A tyrosine on a strand of the target, just past a loop bearing a phenylalanine and a leucine, was the landmark of this binding site. The target was the eukaryotic large ribosomal subunit protein uL6, and the binder was a helical miniprotein of 89 residues. All structures and effects on binding described here came from computational prediction, and none was measured.

Target sequence: MKTIKSNQTVKAPEGVELRVKSRRVTVKGPRGTLHREFKHLAVDIRQISKREIIVEKWFGIRKELAAVRTVCSHVENMIKGVTMGYKYKMRSVYAHFPINVVISESNSMVEIRNFLGEKFTRRVRMLKGVSCVASKVKDEFILEGNDIELVSRSAALIQQSTTVKNKDIRKFLDGVYVSEKGHVVEELQ

Starting binder: PTEDEKLRRRANMIIEGMIEQAIQLYRRNYRGLVDPRSVLRKYRRMRRRIARVVRGNPMDSEEALERVLRLVARILQDFLREIDEEANQ

Co-folded model of the target and the binder:
């Protein structure tokens, strides 16, 4: 059965400005500006104020109603991105050959050396707006950025760069993995 | 959260990545060579064994975390070995 109307609002904190044009949302905040298009979701996105938008669907089925929540979640993530940022910690895991990770090209390139003792160097470029930073913790480095999708995708590219092609079961588990997800602006403990 | 709780969250995230690598290896090398229902049973057993290891071991230091990851690696290797053996029957 269709629901007459489903809606959800997203309210931005002070210092964050939301702008909607068609199904393109722009979020501007202290750390920068993010843009995202929701063209493939059958929902209406309207501006209520500079800091408030509404996502709604009239006479929607359950799949379309779920899309309302999905868009709102994405916008909320964009708000967090432009205020707090996103920080993913990556951890090297190895049985025998220590993985040597080198950060290069102005924090835009992750080089993975000595993977399984190989002389070949794996190079992974960070996506736009994502930087890689060395960590004081052994076998760890950090990805930072404002766009969670790009930070997450950059982490996935690094993780996939160490995929073993052959059937050597003893060696397939060595790799570089996401070990922690958090924010650049740390909360007091 | 306690140090134990922090390290458990970190371990679980790494472990999910390790599981995904094992699944990718299965898909590349064994898909079509073994009964997928048998693989699903082995997968479910593998997941239960991993959960038991994570719950049953203290995780209050980096050394403890590394020990747990090594145990998980062995469980994943067993999972893949069982699939390999079935494929060669």
């Amino acid at each position: 059965m269709k629901t007459i109307k489903s809606n959800q609002t997203v309210k931005a904190p002070e210092g964050v400005e939301l702008r909607v044009k068609s199904r393109r949302v722009t979020v501007k905040g202290p750390r920068g500006t993010l843009h995202r298009e929701f063209k493939h979701l059958a929902v209406d996105i309207r501006q209520i104020s500079k800091r408030e938008i509404i996502v709604e669907k009239w006479f929607g089925i359950r799949k379309e109603l779920a899309a309302v929540r999905t868009v709102c979640s994405h916008v909320e993530n964009m708000i967090k991105g432009v205020t707090m940022g996103y920080k993913y910690k990556m951890r090297s895991v190895y049985a025998h050959f220590p993985i040597n990770v080198v950060i290069s090209e102005s924090n835009s390139m992750v080089e993975i050396r000595n993977f399984l003792g190989e002389k070949f160097t794996r190079r992974v470029r960070m996506l736009k707006g994502v930087s890689c930073v060395a960590s004081k913790v052994k076998d760890e480095f950090i990805l930072e950025g404002n766009d969670i999708e790009l930070v997450s995708r950059s982490a996935a590219l690094i993780q996939q760069s160490t995929t073993v092609k052959n059937k050597d079961i003893r060696k397939f588990l060595d790799g570089v993995y996401v070990s922690e997800k958090g924010h650049v602006v740390e909360e007091l403990q | 959260p306690t140090e134990d709780e922090k390290l458990r969250r970190r371990a679980n995230m790494i472990i999910e990545g390790m599981i995904e690598q094992a699944i990718q290896l299965y898909r590349r090398n064994y898909r079509g060579l073994v009964d997928p229902r048998s693989v699903l049973r082995k997968y479910r057993r593998m997941r239960r064994r991993i959960a038991r290891v994570v719950r049953g071991n203290p995780m209050d230091s980096e050394e403890a975390l590394e020990r747990v990851l090594r145990l998980v690696a062995r469980i994943l290797q067993d999972f893949l070995r069982e699939i390999d053996e079935e494929a060669n029957q």

That tyrosine was the target's Y177. From the binder's first helix, I14, M18 and Q21 gathered around it, while M13 lay along the target's V178 to K181. The binder's third helix covered the target's I169, F172 and L173, and its E62 and E66 formed salt bridges with the target's R91. Each candidate changed the binder, starting from the best version so far, the working design.

The first candidate, R28N, left predicted affinity about the same and was not kept. The arginine, on helix 1, had only grazed the target's T163 and V164, and asparagine made no lasting contact, so there was probably little to lose.

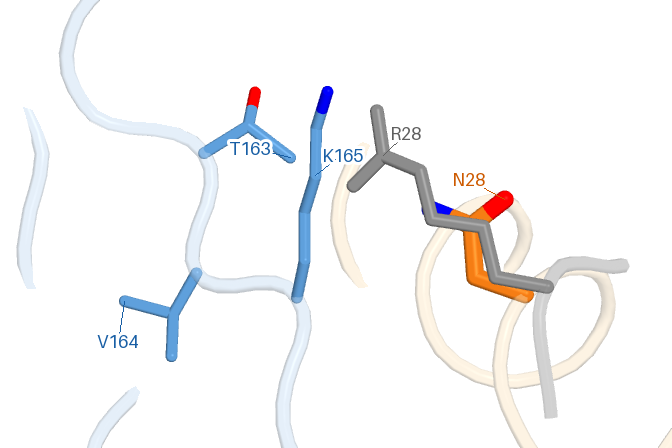
R28N near the target's T163, V164 and K165, with the old side chain in gray, the new one in orange and target residues in blue. In every panel, a dashed line is a polar contact in that particular model; the description keeps to bonds found in a majority of the models.

With I14F, predicted affinity decreased sharply. Isoleucine had nestled against the target's R91, Y177 and S179, whereas the variant could not be placed reliably on the target. An aromatic ring may have been too bulky for that spot against the strands.

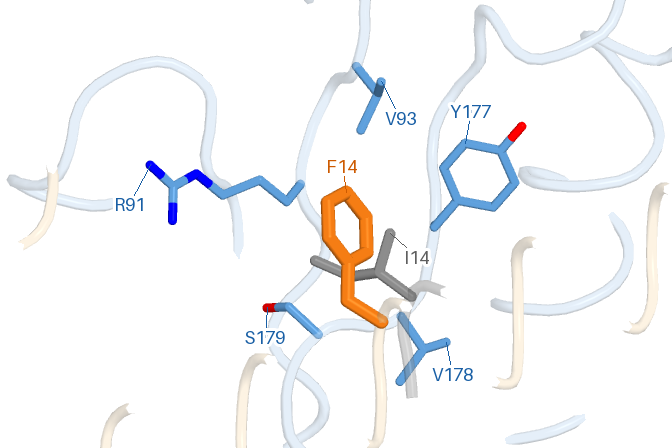
I14F among the target's R91, V93, Y177 and S179.

Pairing L76E with Q77M on helix 3 caused a large decrease in predicted affinity. Both original residues had touched the target's L173. Glutamate made no stable contact, and methionine kept only the one with the target's I169. Uncovering the hydrophobic L173 was a plausible cost, though the two changes could not be separated.

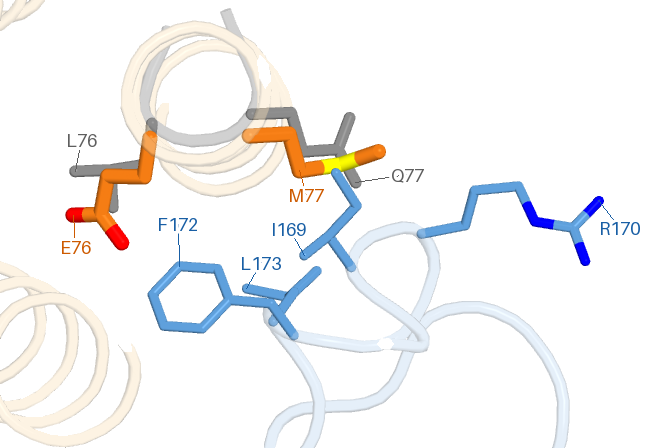
L76E and Q77M facing the target's I169, F172 and L173.

The next candidate combined Q21E and L65F, and its predicted affinity fell steeply. Glutamine had hydrogen-bonded to the target's Y177, while the leucine, on helix 3, merely brushed the target's R91. No dependable bound structure emerged to show which replacement was at fault.

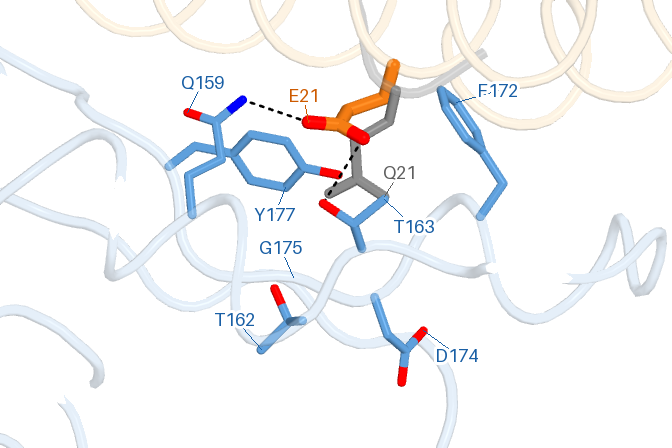
Q21E beside the target's Q159, T162, F172 and Y177.

Q21R together with L25F greatly increased predicted affinity, and this became the working design. Arginine kept the hydrogen bond to the target's Y177, added one to T162, and reached the backbone of Q159, T162, F172 and D174, all while lying against the target's F172 and Y177 rings. Its long side chain ends in several hydrogen-bond donors, which probably suited a cluster of backbone oxygens. One helical turn away, leucine had touched only the target's F172, but phenylalanine also spread across K167, D168 and I169. Either change, or both, could have supplied the gain.

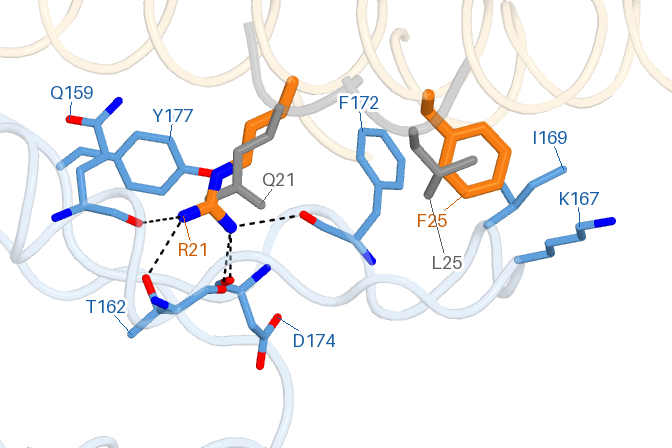
Q21R and L25F with the target's Q159, T162, K167, I169, F172, D174 and Y177.

L65E and L76M, made together, decreased predicted affinity. Glutamate lost leucine's faint contact with the target's R91 without forming a salt bridge, and the binder's neighboring E66 lost its own bridge to that arginine. Methionine still rested on the target's L173, as leucine had. The visible losses lay around R91, but a poorer methionine fit remained possible.

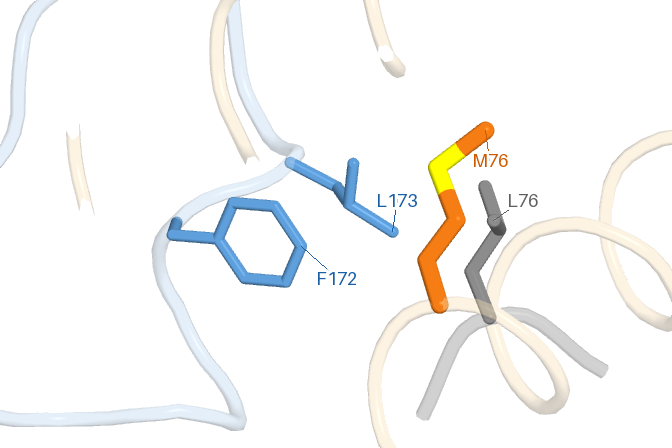
L76M next to the target's F172 and L173.

Changing that first position alone, as L65R, decreased predicted affinity sharply. Where leucine had skimmed the target's R91, there was now a second positive charge, making repulsion a likely cause. Farther away, the binder's R21 also lost its hydrogen bond to the backbone of the target's F172.

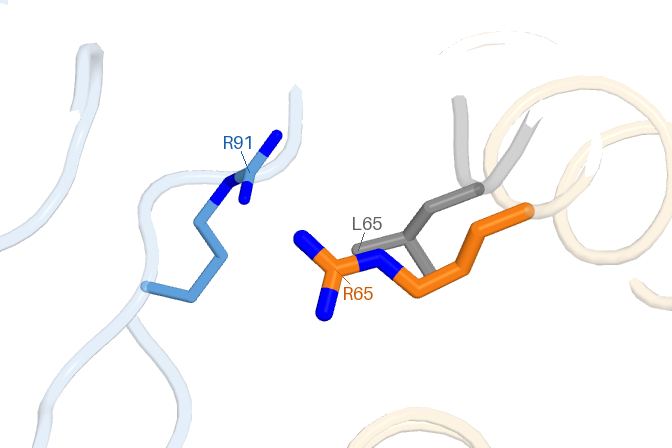
L65R and the target's R91.

For M18F with R21Y, the result was a large decrease in predicted affinity. Methionine had lain against the target's L173 and Y177, and arginine had held its web of hydrogen bonds. The variant had no trustworthy placement. Tyrosine could hardly reproduce that web, and two new rings may have crowded the site.

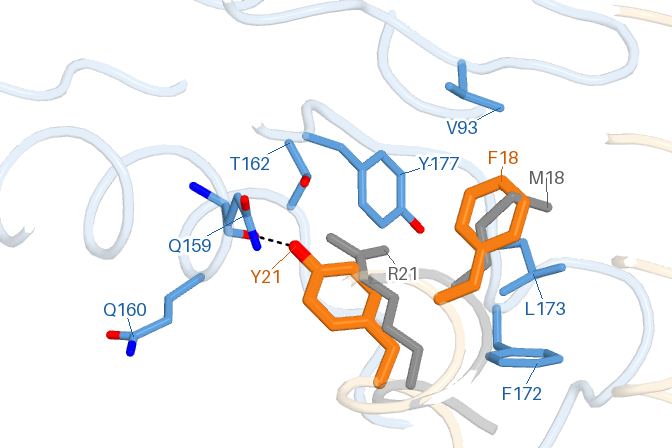
M18F and R21Y amid the target's V93, T162, F172, L173 and Y177.

A candidate carrying F25L and E62N showed decreased predicted affinity. Restoring leucine shrank position 25's footprint on the target loop to F172 alone, while asparagine traded a salt bridge with the target's R91 for a hydrogen bond. Both losses could have contributed.

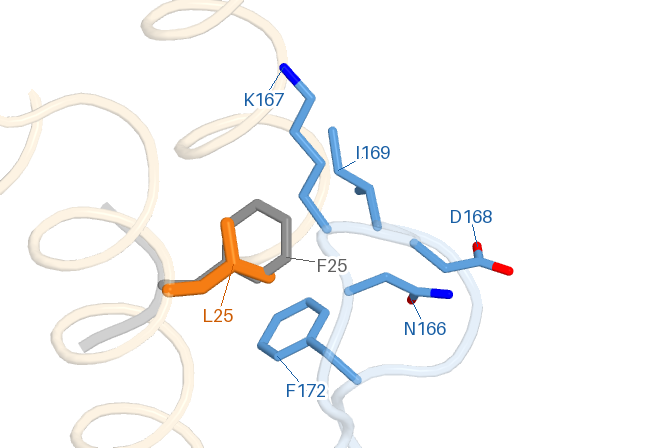
F25L against the target loop from N166 to I169, and F172.

M18E on its own sent predicted affinity far down, and no convincing complex was found. Methionine had offered a flexible, nonpolar surface to the target's L173 and Y177. Burying a carboxylate there would probably mean stripping away its water with little in return.

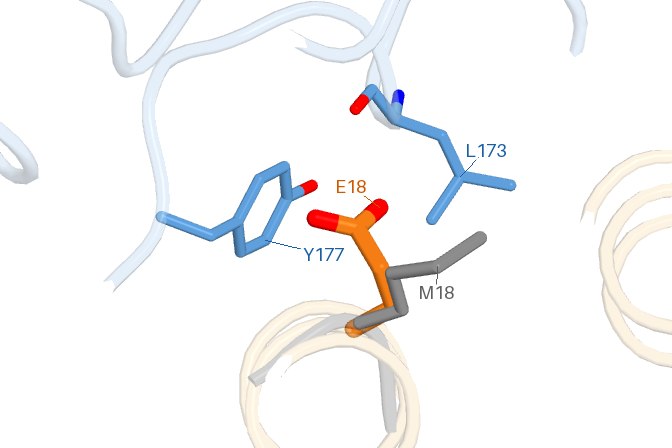
M18E, overlaid on the working design's pose, with the target's L173 and Y177.

When M13Y was combined with R21E, predicted affinity decreased heavily. The binding arrangement became too uncertain to read new contacts from. Methionine had followed the target strand from V178 to K181, and arginine had donated hydrogen bonds that a charged glutamate cannot. That made position 21 a reasonable suspect, without clearing the tyrosine.

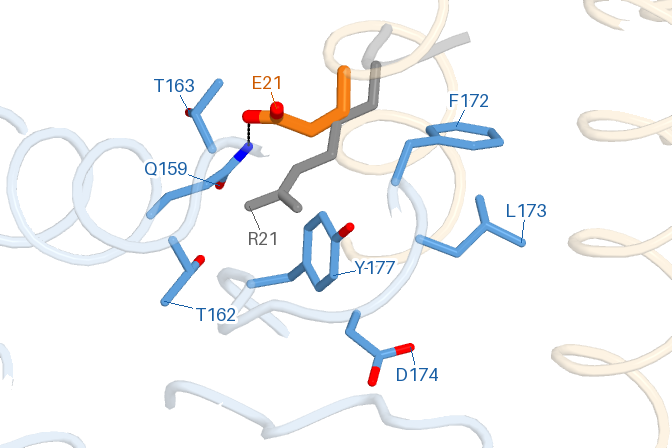
R21E near the target's Q159, T162, F172, D174 and Y177.

The single change N29H increased predicted affinity and joined the working design. Asparagine, on helix 1, had simply leaned on the target's K167. Histidine kept that contact, touched the target's N166 and hydrogen-bonded to the backbone of K165. This fuller grip on the loop apparently outweighed a lost hydrogen bond between the binder's R28 and the backbone of the target's V164.

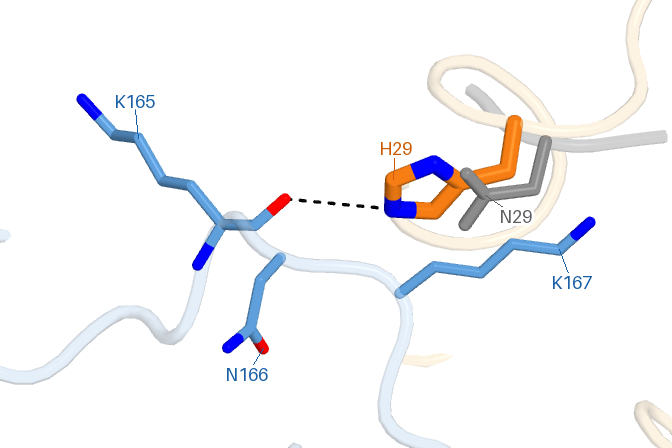
N29H alongside the target's K165, N166 and K167.

R10A and A73R brought an increase in predicted affinity, and both were carried forward. The arginine at position 10 had been in mixed company, bridging to the target's E180 but sitting near its positive K89. Alanine just rested on the target's S179. On helix 3, the old alanine had scarcely reached the target's L173, whereas arginine lay against A95 and L173 and formed a salt bridge with D174. Relieving one charge conflict and adding a charge pair may both have helped, even though the binder's E66 lost its bridge to the target's R91.

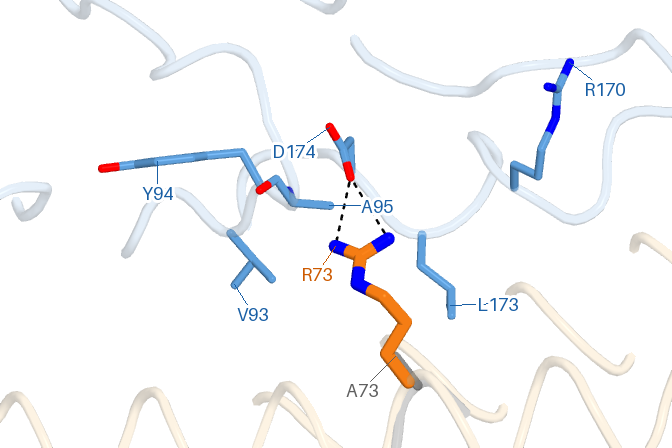
A73R with the target's A95, R170, L173 and D174.

Making R21G and R73A together greatly decreased predicted affinity. Glycine retained only a glancing contact with the target's F172, and alanine touched the target's L173 but gave up A95 and the D174 salt bridge. New packing by the binder's L76 and D84 evidently did not make up for the two arginines.

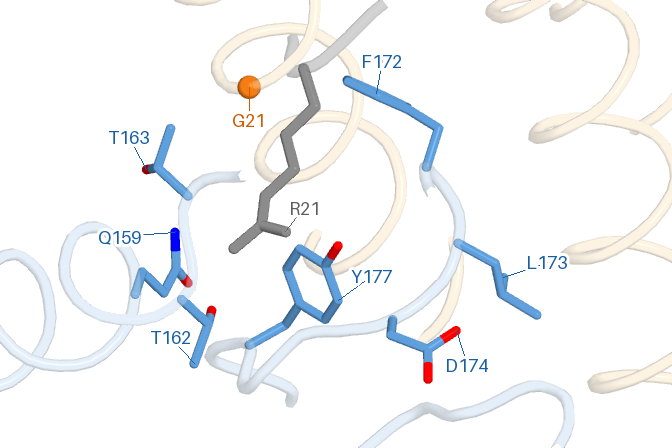
R21G beside the target's Q159, T162, F172, D174 and Y177.

With L76K and L80V, predicted affinity dropped a long way. The local contacts did not explain it, since lysine still met the target's L173 and valine still met I169 and F172. A charge and a shorter side chain may have fitted this hydrophobic patch poorly. Elsewhere, the binder's R21 lost its hold on the target's F172, and the binder's Q77 shifted its backbone hydrogen bond from the target's I169 to R170.

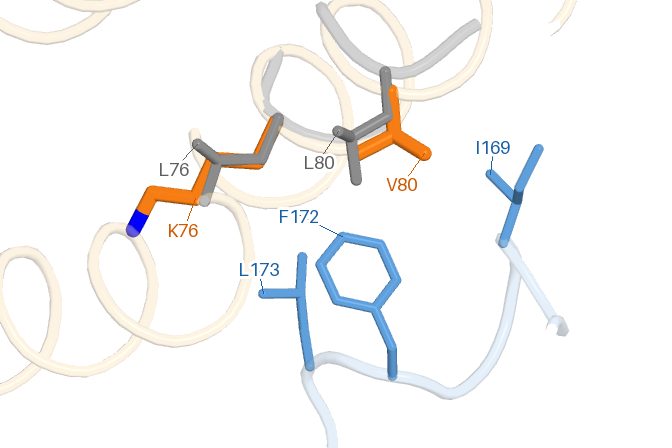
L76K and L80V over the target's I169, F172 and L173.

The best design overall carried R10A, Q21R, L25F, N29H and A73R. Its predicted affinity was far higher than the starting binder's, and its interface was modelled with confidence.

Final binder: PTEDEKLRRAANMIIEGMIERAIQFYRRHYRGLVDPRSVLRKYRRMRRRIARVVRGNPMDSEEALERVLRLVRRILQDFLREIDEEANQ

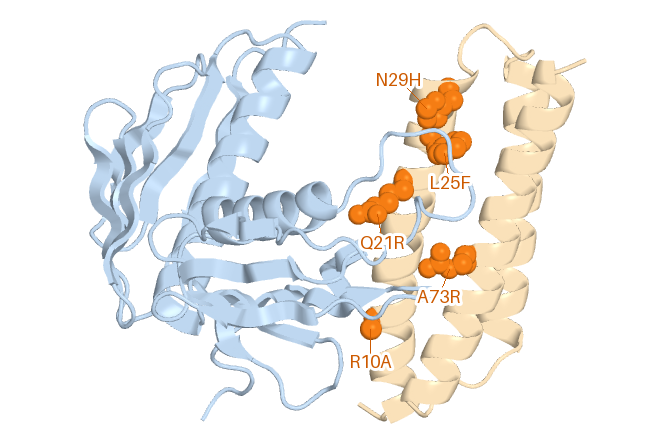
The final complex, with the target in pale blue, the binder in pale orange and side chains that differ from the start as orange spheres.

Against this target, the predictions favored a first helix with arginine at position 21, bonding to the target's Y177, T162 and nearby backbone. Around it they favored isoleucine at binder position 14, nonpolar methionine at 18, and phenylalanine at 25 and histidine at 29 to cover the target loop from K165 to F172. On the third helix, they favored leucines at 76 and 80 over the hydrophobic patch, arginine at 73 opposite the target's D174, and glutamate at 62 opposite the target's R91. Of these preferences, only those at 14, 18 and 29 rested on single changes. The clearest things to avoid were a bulky ring at binder position 14, a negative charge at 18 and a positive charge at 65. Paired changes also argued against giving up arginine at 21 or placing a charge at 76.